Side-chain replacements in a minibinder against a sulfurtransferase

The target is the sulfurtransferase of Candidatus Portiera aleyrodidarum.

Target sequence: MKNKKKIILINKKYIELDSEGYLKYVNDWNPYVGHELAYKEGRKLLSSHWEIILLLRKFYYKYKISPTMIPLINEIKQINYKKGNSIYLLKLFTSKTLESPARIAARIAGLPKPKYCI

Starting binder sequence: DLEAELGQKVDRYGPNVPPEARRTYLDDAEVALELIEEGEATDDQLVYFAVQQNNLALDLEESGLATPAEVRRFRDVARAAIRVLERRRAA

Structure prediction before any mutation:
């Protein structure tokens, strides 16, 4: 079984993840799922993280794609120009494996993996 | 709906984007470098940023979407981030 599904238990409901830990069905997501996804990665979600997570979900429902870093930065600038930069995102979604902050945020937001590195 | 079309083009078609999106890459590089010089970012974040700027330079060069001067600027930004890291480790 090469594409074995990964399932997690949240509030006695089984939630399906793909092999990379992304939520399989976007509509299974709610803030409890978001918190649990972050917790399993050892991440504590503060209000600044939730701001980005909810922005990502709004972006996805509008455009039907998960943004890469530059479109995400542009969206953040429209809300708070000073936060719209790659250093801010790296501080919020730090990775020791050189994973993009946009990909980490999308995974926690229950959205598809952004397809491009940039 | 212009924003929707532009956002989809950036994500779906990679760096095959209009010139103003290329300017956004350069603007981020300059803002990020200022923050790094002010002492922002951990060592791990500096490594990630430098790697990403170099990868962006390679992608833009291979696709023909950036001039040689722009590609060099992204590489120079990556090197500047590495110099900050080296100064921290030497201290």

Every complex we discuss is a computed model, and every binding outcome is a prediction rather than a measurement.

1. We begin with phenylalanine in place of the binder's Tyr25 and valine in place of its Glu40. Tyr25 rests on target Ile70, and Glu40 forms a salt bridge with target Lys91. The mutant scores far below the start, which remains our working design. No reliable complex emerges, and this pair alone cannot tell us which replacement is responsible.

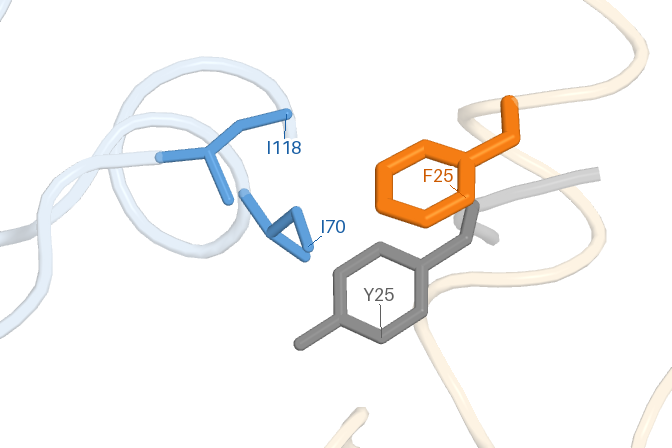
Phenylalanine (orange) in place of Tyr25 (gray), with target Ile70 and Ile118 in blue. Here and below, any dashes link polar atoms that lie close in one sampled model; the text goes by what most predictions agree on, which may be fewer bonds.

2. Now take phenylalanine in place of Tyr25 alone, removing the hydroxyl from the ring on target Ile70. This scores about level with the working design, which we keep. The binder shifts, but the ring still meets Ile70. The hydroxyl seems dispensable, so the previous loss probably comes from replacing Glu40, alone or in combination.

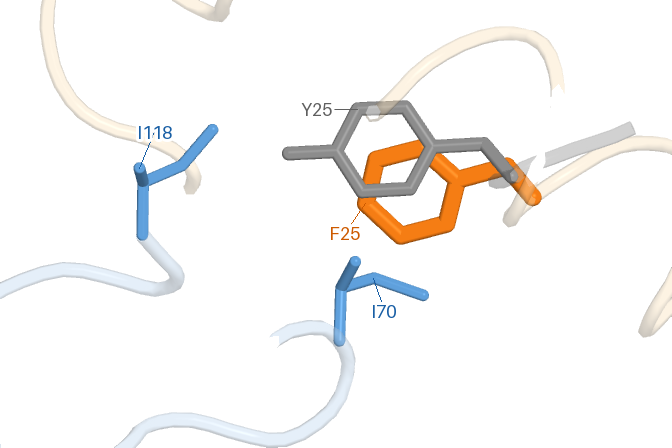
Phenylalanine in place of Tyr25, with target Ile70 and Ile118.

3. Next comes tyrosine in place of Gly14, a loop residue with no lasting target contact. The mutant is predicted to bind much more weakly, and its placement is uncertain. Contacts don't explain this; perhaps the loop needs glycine's small size or backbone freedom.

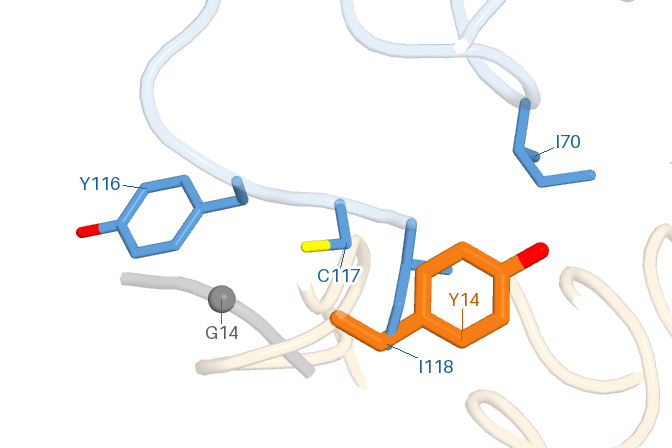
Tyrosine in place of Gly14, overlaid on the earlier pose, with target Ile70, Tyr116, Cys117 and Ile118.

4. In the binder's second helix, consider asparagine in place of Asp28, which hydrogen-bonds to both the backbone and side chain of target Ser86. The mutant scores below the working design and has no dependable pose. Asparagine is about the same size, so the charged carboxylate, with two accepting oxygens, probably matters.

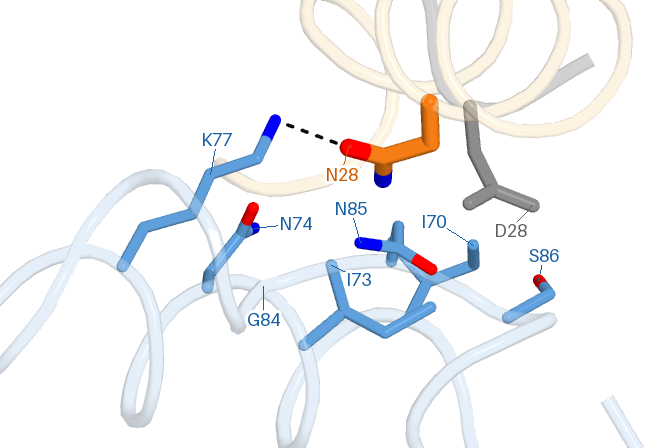
Asparagine in place of Asp28, with target Lys77, Asn85 and Ser86.

5. This mutant has leucine in place of Ala4 and valine in place of Leu35. Ala4 has no regular partner on the target, while Leu35 lies against target Ile87. Predicted binding is far weaker, with no trustworthy arrangement to inspect. Valine may be too short to reach Ile87, though either replacement could be responsible.

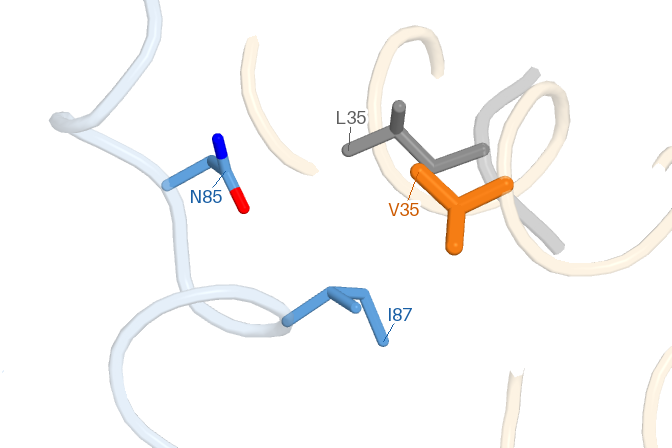
Valine in place of Leu35, with target Asn85 and Ile87.

6. In the third helix we have serine in place of Phe49, another residue touching target Ile87. The mutant scores far below the working design and cannot be placed with confidence. A small polar side chain probably leaves a gap in the hydrophobic packing.

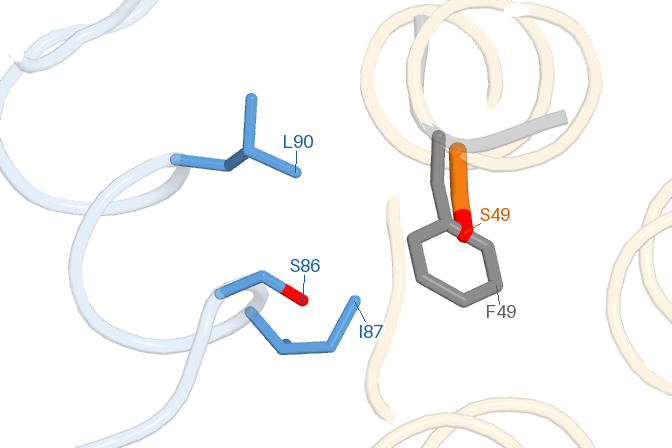
Serine in place of Phe49, with target Ser86, Ile87 and Leu90.

7. What about glutamine in place of Asp28, the partner of target Ser86? This is predicted to bind much more weakly, without a well-defined complex. Glutamine removes the charge and adds a carbon, which likely spoils the hydrogen-bond geometry.

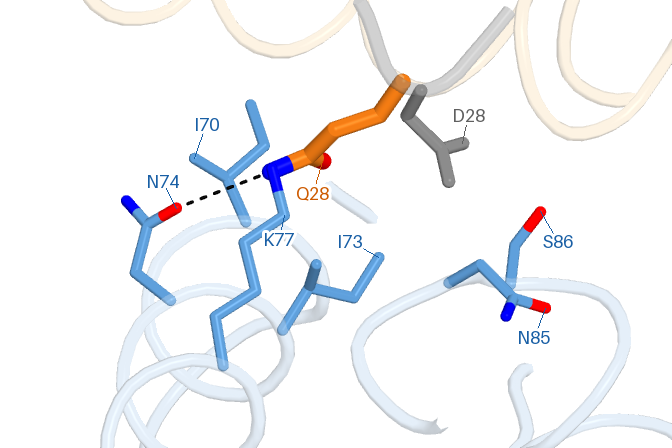
Glutamine in place of Asp28, with target Lys77, Asn85 and Ser86.

8. Back in the loop, take leucine in place of Pro15, which has no persistent target contact. It scores below the working design, and its docking is unclear. No lost contact accounts for that, but proline may help hold the loop's shape.

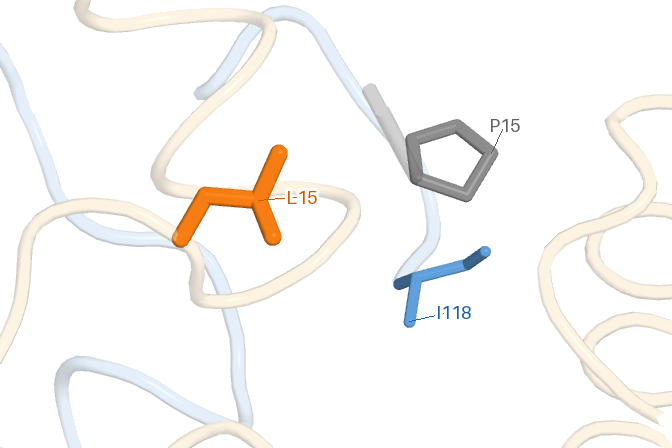
Leucine in place of Pro15, overlaid on the earlier pose, with target Ile118.

9. Here is arginine in place of Ala41, a loop residue that only grazes target Ile87 and Lys91. The mutant is predicted to bind more weakly. With no reliable pose, we can only guess that a long, positive side chain sits poorly near that lysine.

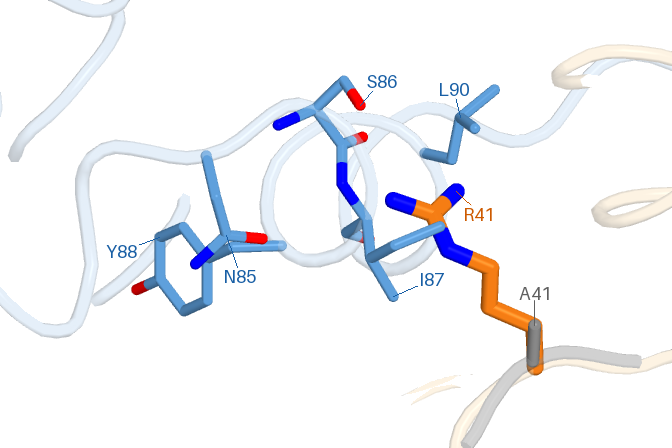
Arginine in place of Ala41, overlaid on the earlier pose, with target Ile87, Tyr88 and Leu90.

10. Now we have glutamate in place of both Asp28 and Leu35, which meet target Ser86 and Ile87 respectively. The pair scores far below the working design, still our starting sequence, and gives no convincing complex. One carboxylate may overshoot Ser86 while the other brings charge against hydrophobic Ile87; we cannot separate these effects.

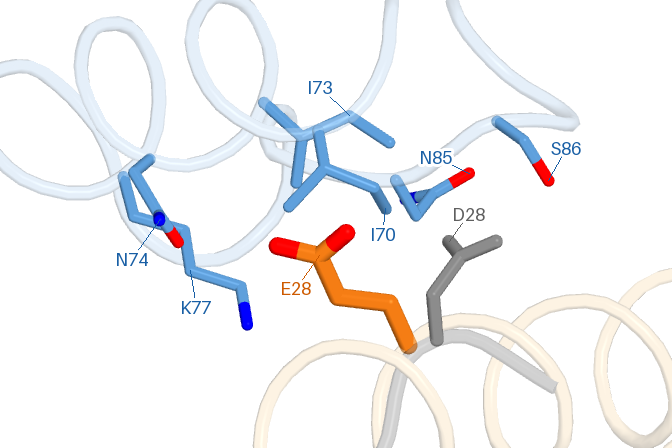
Glutamate in place of Asp28, overlaid on the earlier pose, with target Lys77, Asn85 and Ser86.

11. Consider arginine in place of Leu56, a third-helix residue leaning on the target's last residue, Ile118. This mutant is predicted to bind much more tightly and becomes the working design. Arg56 keeps that contact and adds a hydrogen bond to the Ile118 backbone. The binder also shifts: its Gln8 meets target Leu98, its Val10 meets target Cys117, and its Asp11 forms a backbone-to-backbone hydrogen bond with Cys117. Arginine's long stem and hydrogen-donating tip plausibly anchor the target's tail.

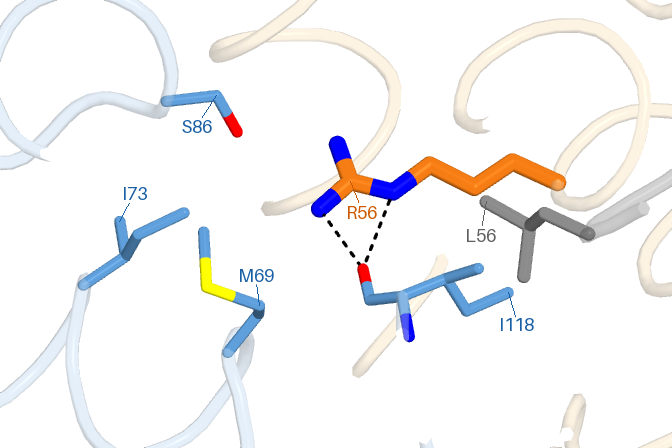
Arginine in place of Leu56, with target Met69, Ile73, Ser86 and Ile118.

12. With Arg56 carried forward, take alanine in place of Val47, which just brushes target Leu98. Predicted binding is about unchanged, and the working design stays. Alanine brushes Leu98 too, suggesting this position contributes little, although binder Gln8 leaves Leu98 and binder Thr24 loses a hydrogen bond to target Asn74.

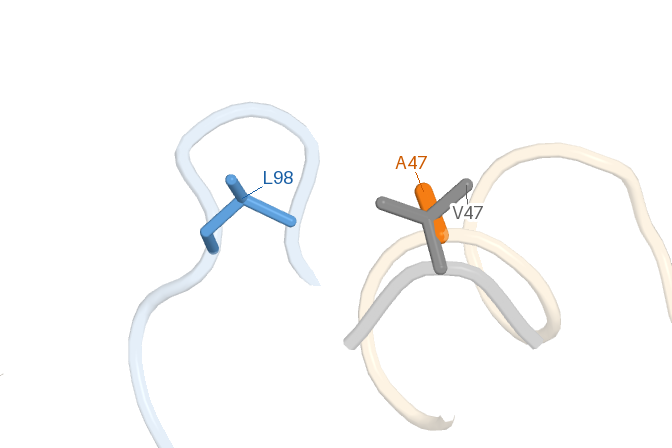
Alanine in place of Val47, with target Leu98.

13. Next is arginine in place of Asp11. On the target, this aspartate forms a salt bridge with Arg103, touches Tyr116 and pairs backbones with Cys117. The mutant scores below the working design. The backbone bond and Tyr116 contact survive, but the salt bridge goes and the new arginine sits against target Lys115. This positive patch seems to prefer an acidic partner.

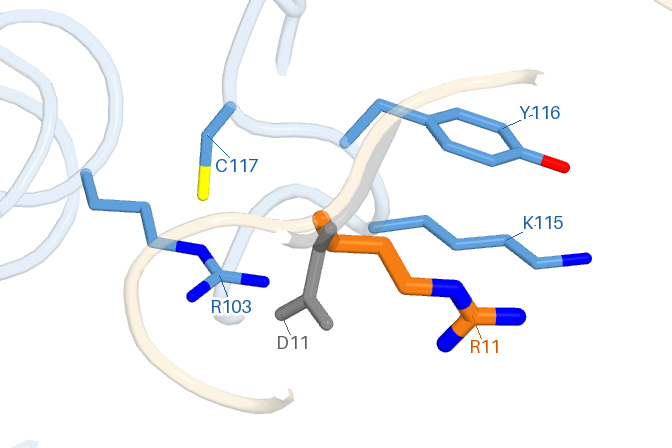
Arginine in place of Asp11, with target Arg103, Lys115, Tyr116 and Cys117.

14. This mutant combines methionine in place of Asp11, the partner of target Arg103 and Cys117, with glutamine in place of Arg56, the partner of target Ile118. It is predicted to bind far more weakly. Met11 only skims target Thr68 and Arg103, and Gln56 hardly reaches target Ile70. Both positions let go of the target's tail, which likely explains the drop, though their shares are unknown.

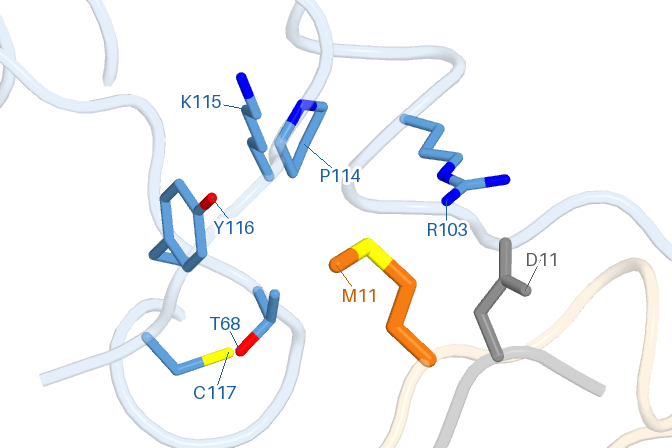
Methionine in place of Asp11, with target Thr68, Arg103 and Cys117.

15. Now take arginine in place of Tyr13 and phenylalanine in place of Tyr25. Both tyrosines touch target Ile70; Tyr13 also contacts target Tyr116 and hydrogen-bonds to target Thr68. The mutant scores far below the working design, with its position unresolved. Since Phe25 was tolerated earlier, losing Tyr13 is the likelier cause, although that comparison predates Arg56.

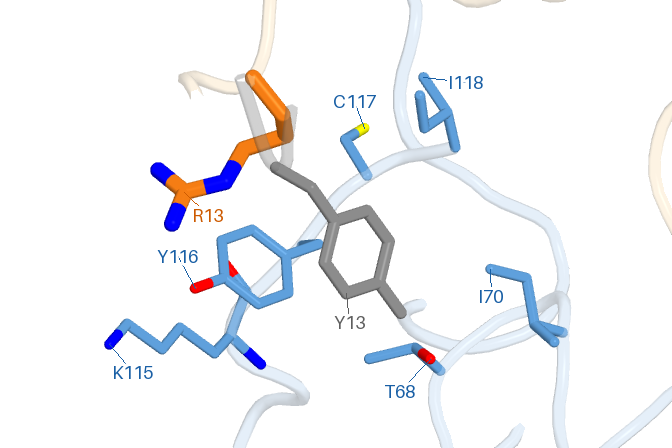
Arginine in place of Tyr13, overlaid on the earlier pose, with target Thr68, Ile70 and Tyr116.

16. We turn to alanine in place of Tyr48. This tyrosine lies among target Leu90, Leu98, Glu99, Ser100 and Pro101, and hydrogen-bonds to the backbone of target Cys117. Much weaker binding is predicted. Alanine scarcely reaches Leu90 and Leu98, and binder Asp11, Arg12 and Asn55 lose contacts with the target's tail. The tyrosine appears both to fill a pocket and to hold that tail in position.

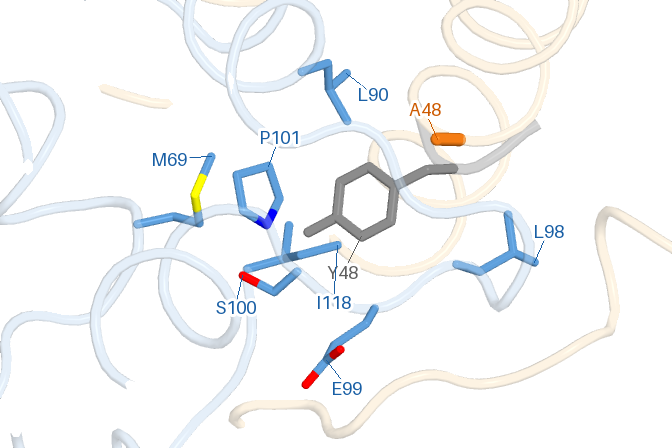
Alanine in place of Tyr48, with target Leu90, Leu98, Glu99, Ser100 and Pro101.

17. Here we have phenylalanine in place of Leu35, which rests on target Ile87, and lysine in place of Val47, at the edge of target Leu98. The mutant scores above the working design, and both replacements carry forward. Phe35 reaches target Lys91 as well as Ile87, while Lys47 still only grazes Leu98. Some contacts disappear, including binder Ala32 with Ile87 and the hydrogen bond from binder Gln45 to target Thr94. The ring's broader surface may help, but neither replacement is tested alone.

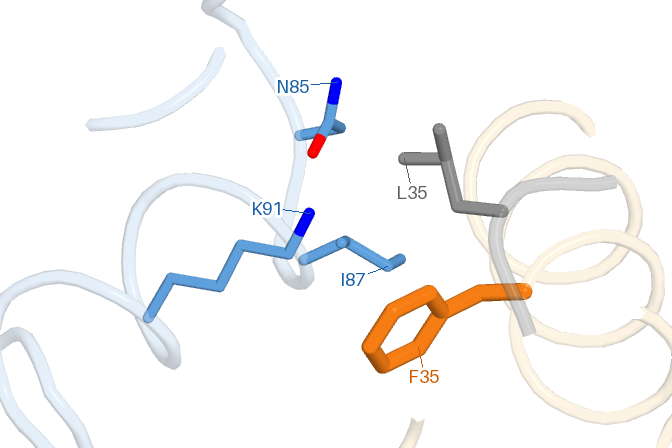
Phenylalanine in place of Leu35, with target Asn85, Ile87 and Lys91.

18. Consider isoleucine in place of Phe49, which now touches target Ile87 and Leu90. The mutant is predicted to bind more tightly and takes over as the working design. Ile49 keeps both contacts, binder Ala32 returns to Ile87, and binder Gln45 regains its hydrogen bond to target Thr94. Remembering serine, we can infer that this position needs hydrophobic bulk, with isoleucine letting its neighbors settle closer than the ring does.

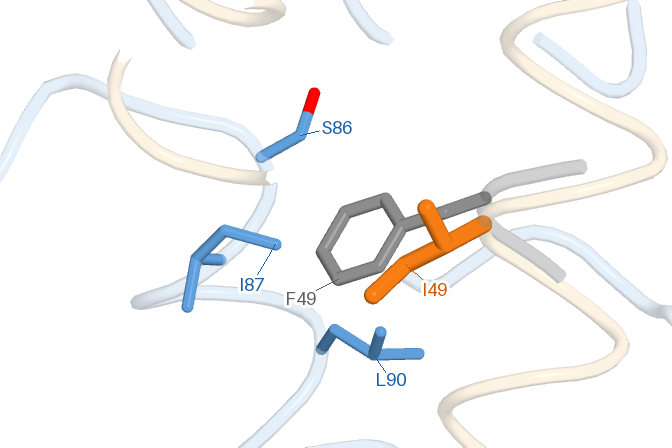
Isoleucine in place of Phe49, with target Ser86, Ile87 and Leu90.

That mutant is the best overall. It carries Phe35, Lys47, Ile49 and Arg56, scores far above the start, and has a confidently modeled interface.

Final binder sequence: DLEAELGQKVDRYGPNVPPEARRTYLDDAEVALEFIEEGEATDDQLKYIAVQQNNRALDLEESGLATPAEVRRFRDVARAAIRVLERRRAA

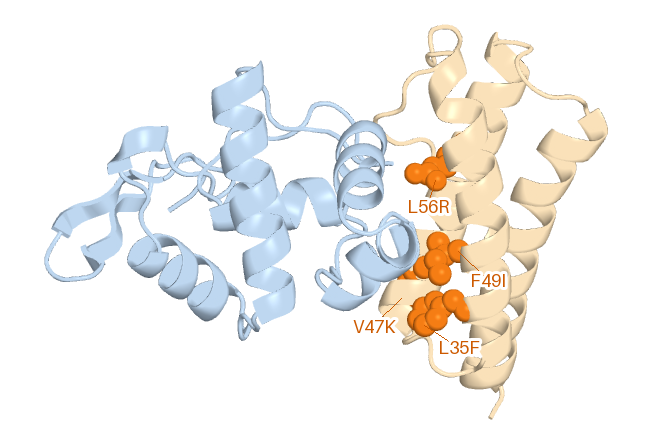
The final complex, with the target pale blue, the binder pale orange and side chains that differ from the start as orange spheres.

So what does this target want? Around its tail, the predictions favor a binder with arginine at 56 to hold target Ile118, tyrosine at 48 to link the Leu90 pocket with target Cys117, and aspartate at 11 facing target Arg103. Binder Tyr13 probably belongs in this group too.

Around target Ser86 and Ile87, they favor aspartate at binder position 28 for hydrogen bonding and a hydrophobic residue at 49, with isoleucine the best tried. A large hydrophobic residue also seems to suit position 35, though that evidence comes only from paired replacements. Binder position 47 is tolerant, and position 25 can apparently do without its hydroxyl.

The predictions argue against lengthening or neutralizing the binder's Asp28, putting positive charge at 11 or 41, cutting 48 or 49 down to a small side chain, and adding bulk at Gly14 or Pro15, even though those two loop residues make no steady target contact in the starting design.